# A minibinder for signal peptidase I

The target was signal peptidase I from Candidatus Peribacteria.

Target sequence: MNNIFKGNASDTNDYQGWFLGHFLPKDSPMCSSDLEMKWGTAKAGWEREEWAPAIEQQTISILISGECVTVFPDEEVELNKPGDYVIWQNVSHSFRAISDCTLLTIRWPSID

Starting binder: SEEEEEAERNRRIFRTIRRVLRAMGIPRKIIRTVLQAFKLAVAQEIPWLYEELEEEEEEFEEEEEEEEQ

This is the structural model for those sequences.
């Protein structure tokens, strides 16, 4: 969800959150119109209140640590080992953390 | 052409993903997994790009081995 987690370098927790995309200063090496990257964390039990809308960007979320579930209209995908990932496009989704977890999310392109 | 432009964009994305994750200190095994997921995603639209990206990935790994002890 880009509106809930949208930010710039000044808004990131620990300087590791929303750290690459078109929204960064143009002279930053992390400024890019090609893709966006976010380092995201969630506490055990956290769950989205509303489903994120379908977007045309293709998205990969990969589990760095912990366990979580990515929820789609027709299936749920559990990520429970480092390196587990899910890819999606043009579909709404939700999310819940089973444990404290950390995910890297990449999506492209980085569109205005 | 639109396909060639998209392929070049995807090559840039591929390189950016690797460069950034390496700089962040992400374990190589996880970086490999992210790049594999990316290759599969782009191959749905541009199948021939899969092999090009695999070759480039192999070059990255050779460079890493040379830089490490």
């Amino acid at each position: 969800m880009n509106n809930i987690f949208k930010g710039n370098a000044s808004d990131t927790n620990d300087y590791q959150g929303w750290f690459l995309g078109h929204f960064l200063p143009k002279d930053s090496p992390m400024c890019s119109s090609d893709l966006e990257m976010k380092w995201g964390t969630a506490k055990a039990g956290w769950e989205r209140e509303e489903w994120a809308p379908a977007i045309e960007q293709q998205t990969i979320s990969i589990l760095i640590s912990g366990e979580c579930v990515t929820v789609f209209p027709d299936e749920e995908v559990e990520l429970n080992k480092p390196g587990d990932y899910v890819i999606w496009q043009n579909v709404s989704h939700s999310f819940r953390a089973i444990s404290d977890c950390t995910l890297l999310t990449i999506r492209w392109p980085s569109i205005d | 052409s639109e396909e060639e432009e998209e392929a070049e964009r995807n090559r840039r994305i591929f390189r950016t993903i690797r460069r950034v994750l390496r700089a962040m200190g992400i374990p190589r095994k996880i970086i490999r997994t992210v790049l594999q997921a990316f290759k599969l995603a782009v191959a749905q639209e541009i199948p021939w790009l899969y092999e090009e990206l695999e070759e480039e990935e192999e070059e990255f790994e050779e460079e890493e081995e040379e830089e490490e002890q």

All structures and outcomes here were predicted by computer, and none was measured.

## Helices 1 and 2

The first candidate changed the binder's Ile17 to Met and Leu21 to Glu in helix 1, and Phe38 to Tyr in helix 2. The starting design, as incumbent, had no reliable pose from which to read contacts. Predicted binding was weaker. The candidate could not be placed reliably either, so the cause stayed unclear.

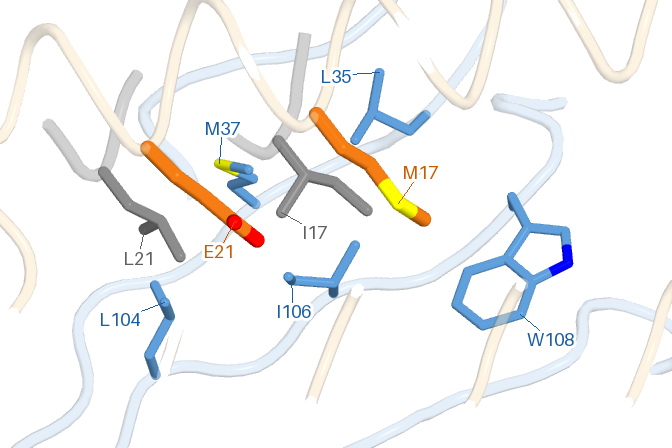
Ile17 to Met and Leu21 to Glu near the target's Leu35, Met37 and Ile106, with old side chains gray, new ones orange and target residues blue. Throughout, dashed lines are the polar contacts of just the one model drawn; the discussion ignores those that don't recur across predictions.

Next came Gln36 to Glu and Ala37 to Leu in helix 2, whose contacts were likewise unknown. Predicted binding was stronger, and this pair became the incumbent. Leu37 rested against the target's Ile60 and Tyr85, while Glu36 made no lasting contact. Leucine may have supplied a hydrophobic anchor, though neither edit was tried alone.

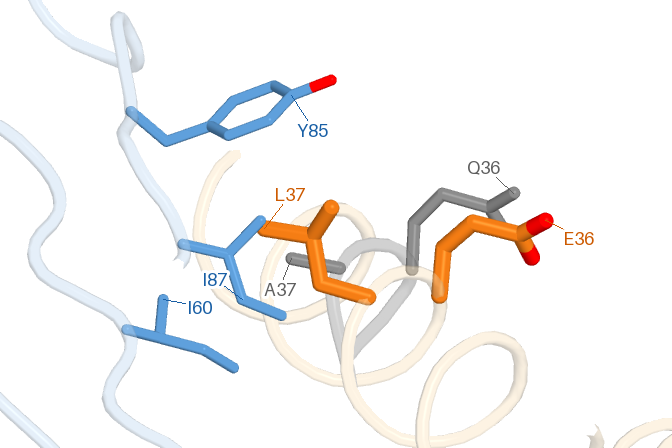
Ala37 to Leu and Gln36 to Glu, with the target's Ile60, Tyr85 and Ile87.

## Helix 1, the loop and the adjoining helix

Ile17 to Val was paired with Ile26 to Phe in the loop. Ile17 had touched the target's Leu35, Met37 and Ile106, and Ile26 the target's Trp39. The model predicted much weaker binding and no dependable pose. Valine may have left a gap, or the phenyl ring may have been too bulky.

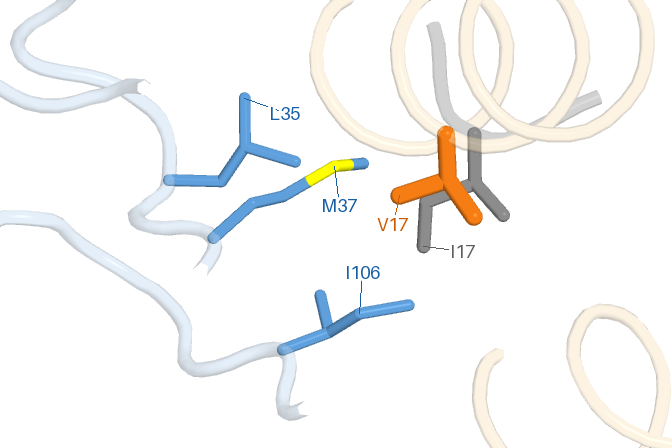
Ile17 to Val beside the target's Leu35, Met37 and Ile106.

Another candidate combined Ile13 to Val with Thr33 to Asp. Ile13 had lain against the target's Asp34, Leu35 and Trp108, and Thr33 against its Ile62 and Tyr85. Predicted binding weakened. Val13 kept the same partners, but Asp33 retained only Tyr85. The binder's Arg9 lost its salt bridge to the target's Asp34 and its hydrogen bond to the target's Ser33 backbone, amid other shifts along helix 1. A charge beside hydrophobic residues was one plausible cost.

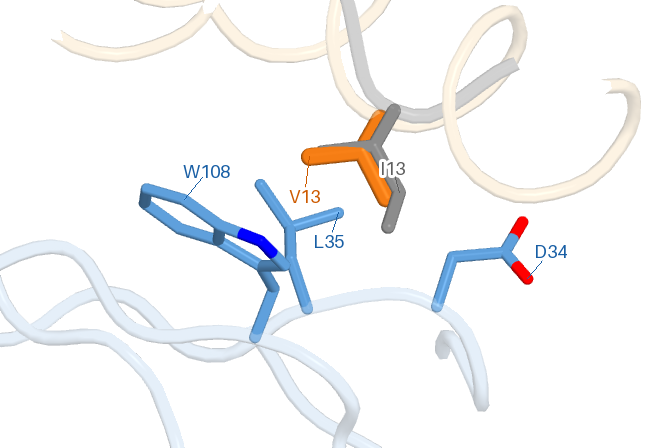
Ile13 to Val with the target's Asp34, Leu35 and Trp108.

Met24 to Ile was tried alone, at a helix 1 position touching the target's Phe19 and Trp39. Predicted binding became far weaker, leaving no trustworthy pose. Methionine's long, flexible, nonpolar chain probably fitted these rings in a way that branched isoleucine could not.

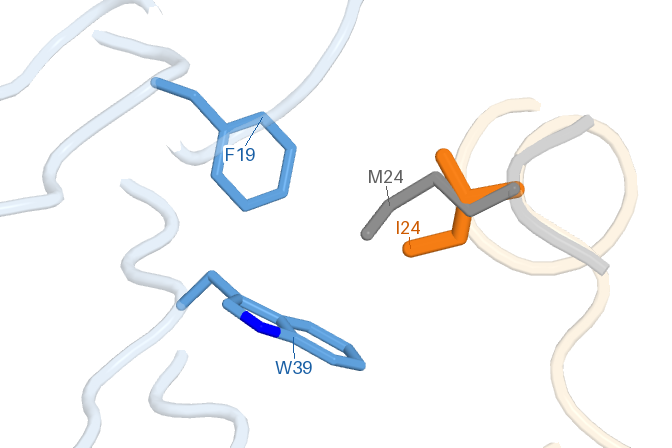
Met24 to Ile near the target's Phe19 and Trp39.

Thr16 to Trp came with Ile30 to Ser. Thr16 had met the target's Leu35, while Ile30, in helix 2, had met its Ile62 and Gly83. Much weaker binding was predicted, and the pose became uncertain. Either crowding by tryptophan or the loss of hydrophobic surface at position 30 could have been responsible.

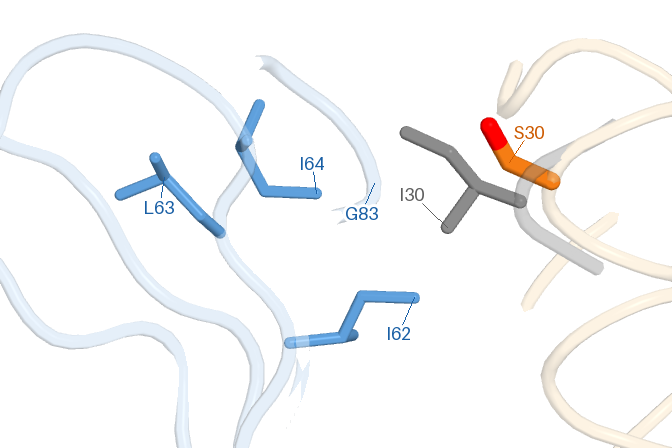
Ile30 to Ser, overlaid on the incumbent's pose, with the target's Ile62, Ile64 and Gly83.

The next edits were Arg9 to His, Ile17 to Leu and Ala41 to Asn. Arg9 had bonded to the target's Ser33 backbone and Asp34, Ile17 had touched its Leu35, Met37 and Ile106, and Ala41 its Gln58 and Trp108. Predicted binding was far weaker, with no settled pose. Shorter, mostly neutral histidine probably could not keep the salt bridge, but the other edits may also have contributed.

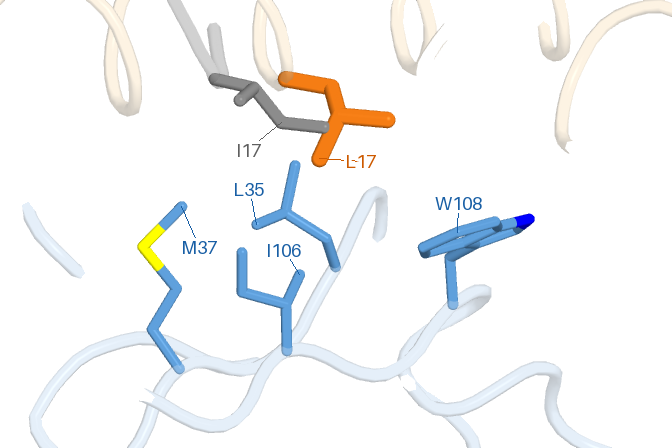
Ile17 to Leu among the target's Leu35, Met37, Ile106 and Trp108.

Leu21 to Met and Phe38 to Ile altered residues that lay against the target's Leu104 and Trp108, respectively. This candidate was predicted to bind much more weakly and could not be placed reliably. Both positions stayed hydrophobic, suggesting that shape mattered, perhaps that of the flat ring against tryptophan.

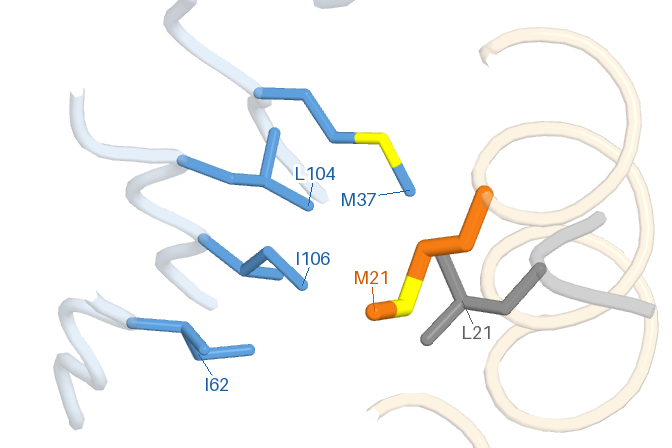
Leu21 to Met with the target's Met37, Ile62, Leu104 and Ile106.

## Around the target's Ile62 and Tyr85

Val34 to Ala shortened a helix 2 side chain that had pressed on the target's Ile62. Predicted binding was far stronger, making this the incumbent. Ala34 only grazed the target's Ile60, Ile62 and Ile106, and the binder's Thr33 lost contact with that Ile62. Added contacts did not explain the gain. Alanine favors helices, and its small size may have let this one seat more comfortably against the target's strands.

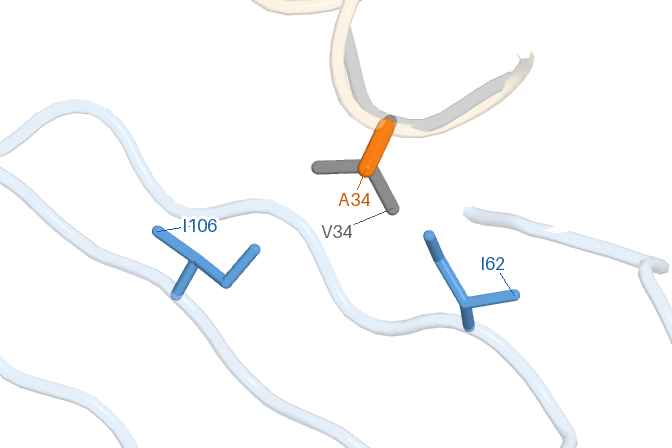
Val34 to Ala facing the target's Ile62 and Ile106.

Leu21 to Thr was then combined with Thr33 to Ile. The old residues had touched the target's Leu104 and Tyr85, respectively. The prediction was for stronger binding, and both edits were carried forward. Thr21 brushed the target's Met37 and Leu104, while Ile33 covered its Gly83 and Tyr85. The binder's Ile26 also reached the target's Leu104, although Ile17 lost the target's Met37. A more hydrophobic residue 33 or a smaller residue 21 may have improved the fit.

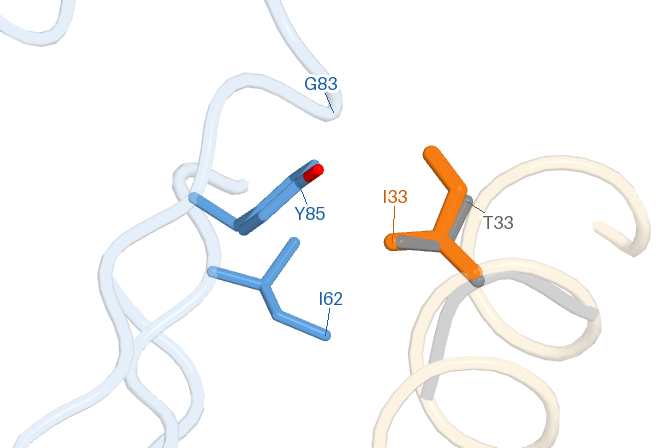
Thr33 to Ile with the target's Ile62, Gly83 and Tyr85.

## Helix 3 and the outer side of helix 2

Glu56 to Leu and Glu66 to Ala changed helix 3 residues with no persistent target contact. Predicted binding was essentially unchanged, so the incumbent stayed. The new residues made no steady contact either, which probably explained why losing these charges mattered little.

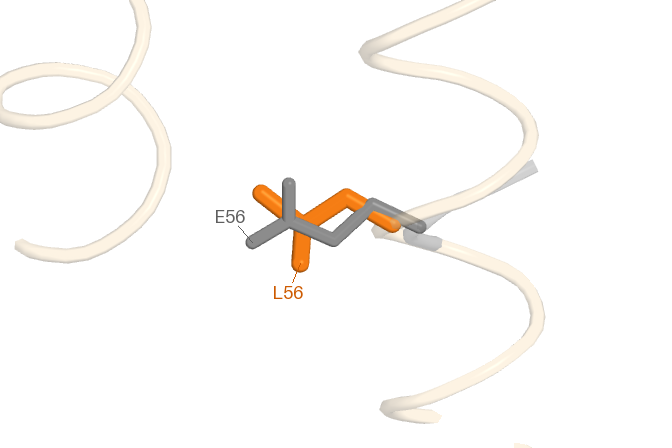
Glu56 to Leu, with no target residue close enough to draw.

Arg28 to Lys and Leu40 to Ile involved helix 2 residues with no regular partner on the target. Binding was predicted to be about the same, and the edits were dropped. Both replacements preserved the original chemistry and remained out of steady contact.

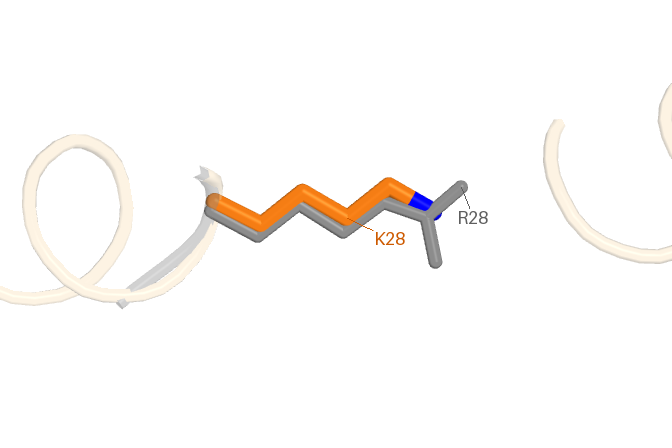
Arg28 to Lys, with no target residue nearby.

## The aromatic contacts and the target's Asp34

Met24 to Ile returned, now with Phe38 to Tyr and Ala41 to His. Met24 had touched the target's Phe19 and Trp39, and the other two its Trp108. Predicted binding fell to a far weaker level, without a credible pose. Ile24 had already been costly alone, so little could be concluded about its companions.

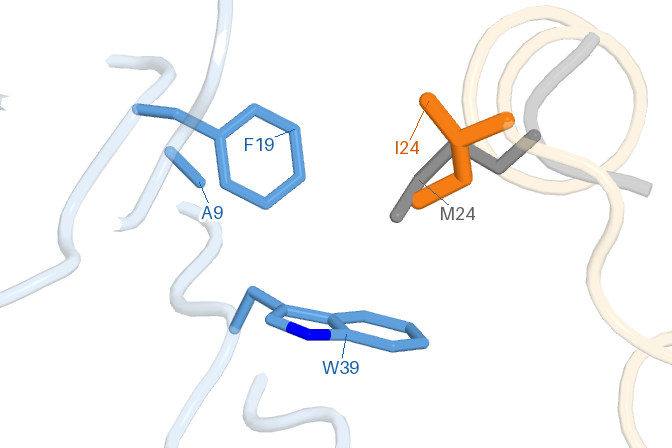
Met24 to Ile with the target's Ala9, Phe19 and Trp39.

Ile33 to Met and Leu37 to Ile came next. Ile33 had covered the target's Gly83 and Tyr85, and Leu37 its Ile60 and Tyr85. The result was much weaker predicted binding and an unresolved pose. Moving the branch at position 37 nearer the backbone may have spoiled the packing, though Met33 could equally have done so.

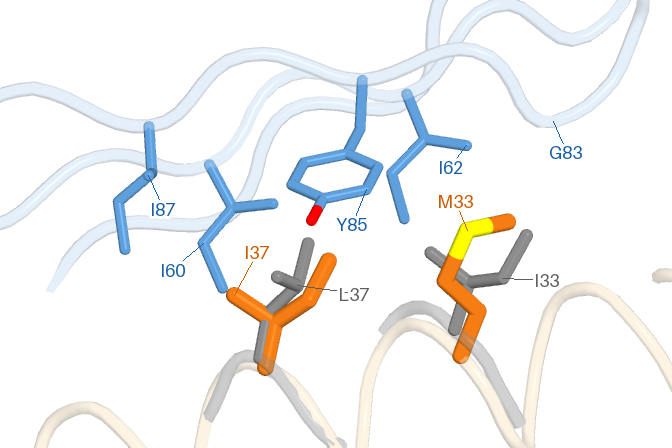
Leu37 to Ile and Ile33 to Met along the target's Ile60, Gly83 and Tyr85.

One candidate made Ile13 to Leu, Val20 to Met and Ala34 to Val. Ile13 had contacted the target's Asp34, Leu35 and Trp108, Val20 its Phe19, Met30 and Met37, and Ala34, lightly, its Ile60, Ile62 and Ile106. Predicted binding was far weaker, and no reliable pose emerged. Restoring Val34 undid an earlier large gain and probably accounted for part of this.

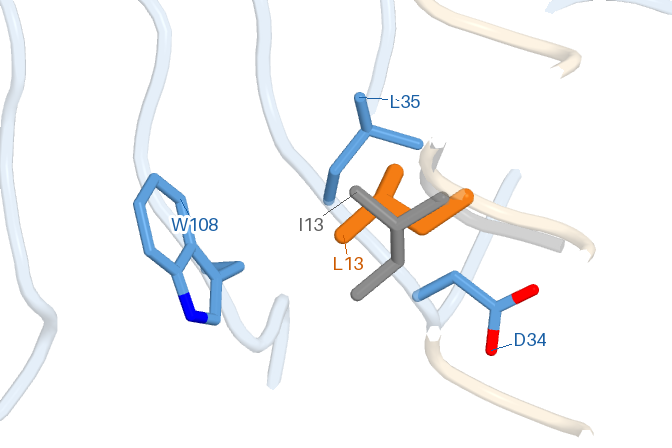
Ile13 to Leu, overlaid on the incumbent's pose, with the target's Asp34, Leu35 and Trp108.

Arg9 to Gln accompanied Ala34 to Thr. By now Arg9 only skimmed the target's Asp34 and Pro109, and Ala34 kept its light contacts. The model again gave much weaker binding. Gln9 hydrogen-bonded to the target's Asp34, Thr34 grazed its Ile62 and Ile106, and the binder's Ile26 lost the target's Leu104. Threonine branches like valine and may have crowded the same spot, although the lost positive charge could also have mattered.

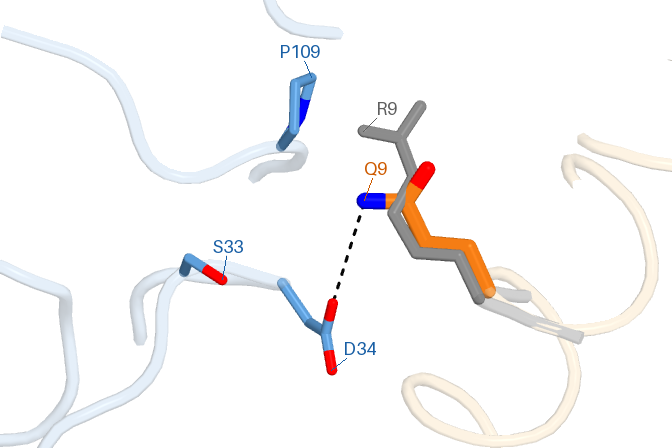
Arg9 to Gln near the target's Ser33, Asp34 and Pro109.

Met24 to Gln and Ala41 to Gln put amides where the binder had touched the target's Phe19 and Trp39, and its Trp108, respectively. Predicted binding was much weaker. Gln24 kept Phe19 but traded Trp39 for the target's Asn8 and Ala9, hydrogen-bonding to the latter's backbone. Gln41 met the target's Ile87 and Trp108, while Ile33 lost the target's Tyr85. The new bond apparently did not compensate for placing polar groups on hydrophobic surfaces.

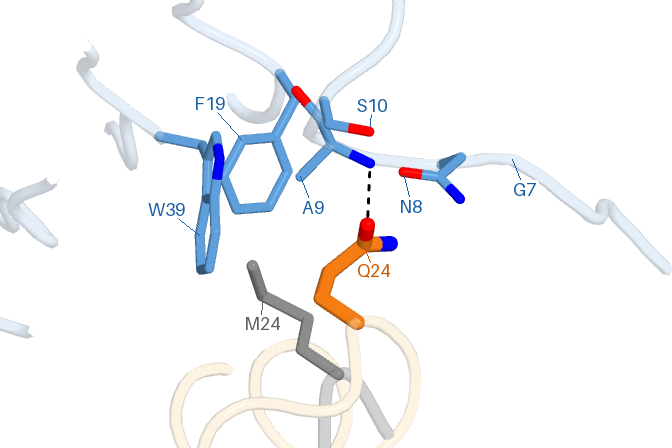
Met24 to Gln with the target's Asn8, Ala9, Phe19 and Trp39.

Arg12 to Gln, alone, replaced a helix 1 residue that lay against the target's Asp34 and formed a salt bridge with it. Far weaker binding was predicted. Neutral Gln12 scarcely reached that aspartate, suggesting that arginine's charge and length were important.

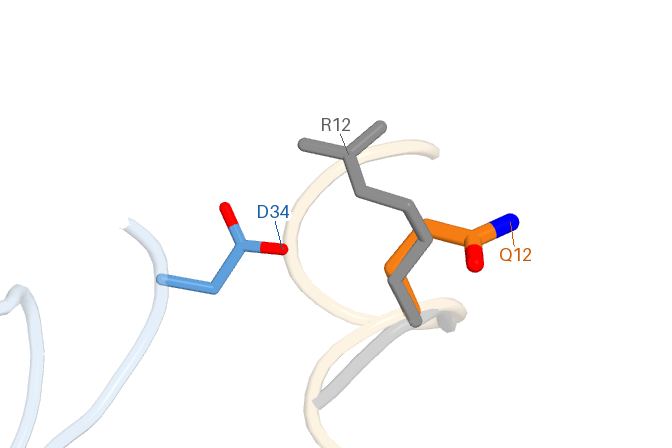
Arg12 to Gln opposite the target's Asp34.

Ile26 to Leu, Ala41 to Val and Glu56 to Leu were made together. Ile26 had touched the target's Trp39 and Leu104, Ala41 its Trp108, and Glu56 nothing consistently. Predicted binding strengthened, and this candidate became the incumbent. Leu26 kept only Trp39, Val41 met the target's Gln58, Ile87 and Trp108, and Leu56 stayed clear. The binder's Leu37 gained the target's Ile62 and Ile87, and Val42 gained Trp108, while Ile33 lost Tyr85. Fuller hydrophobic packing along helix 2 was a likely reason, though no edit was isolated.

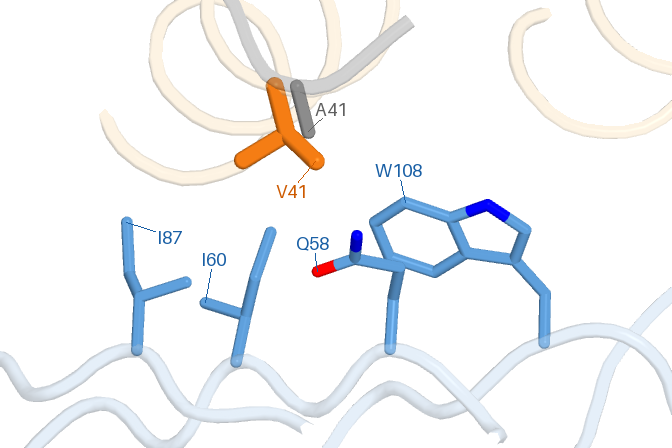
Ala41 to Val among the target's Gln58, Ile60, Ile87 and Trp108.

## The resulting complex

That candidate was the best overall, with a confidently modelled interface and far stronger predicted binding than the start. It carried Thr21, Leu26, Ile33, Ala34, Glu36, Leu37, Val41 and Leu56.

Final binder: SEEEEEAERNRRIFRTIRRVTRAMGLPRKIIRIALELFKLVVAQEIPWLYEELEELEEEFEEEEEEEEQ

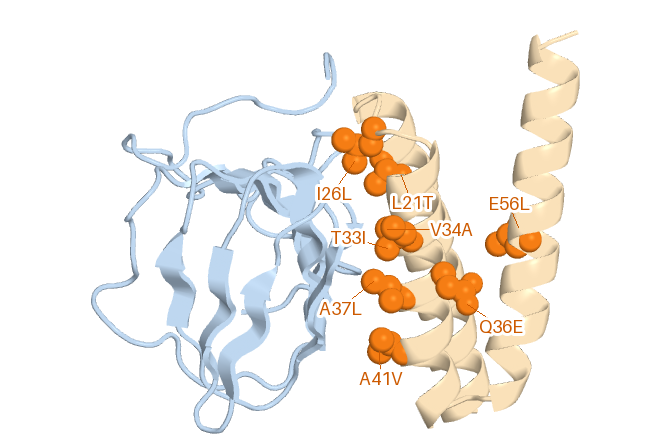
The whole complex, with the target pale blue, the binder pale orange and side chains that differ from the start as orange spheres.

## What the target wanted

The predictions favored two helices presenting closely fitted hydrophobic side chains, plus a salt bridge from the binder's Arg12 to the target's Asp34. In helix 1, Ile13, Thr16, Ile17 and Val20 covered the surface around the target's Leu35, Met37 and Ile106. Flexible, nonpolar Met24 met the target's Phe19 and Trp39, with the loop's Leu26 also on Trp39.

In helix 2, they favored aliphatic residues at 30 and 33, a small alanine at 34, and leucine at 37 against the target's Ile60, Ile62, Tyr85 and Ile87. The binder's Phe38, Val41 and Val42 gathered around the target's Trp108.

The clearest things to avoid, each shown by a single edit, were glutamine at 12, isoleucine at 24 and valine at 34. Combined edits also argued, less firmly, against polar replacements at 24, 30, 33 and 41, and against assuming that similar hydrophobic residues were interchangeable. The edits tried together at 28 and 40, and at 56 and 66, made little predicted difference.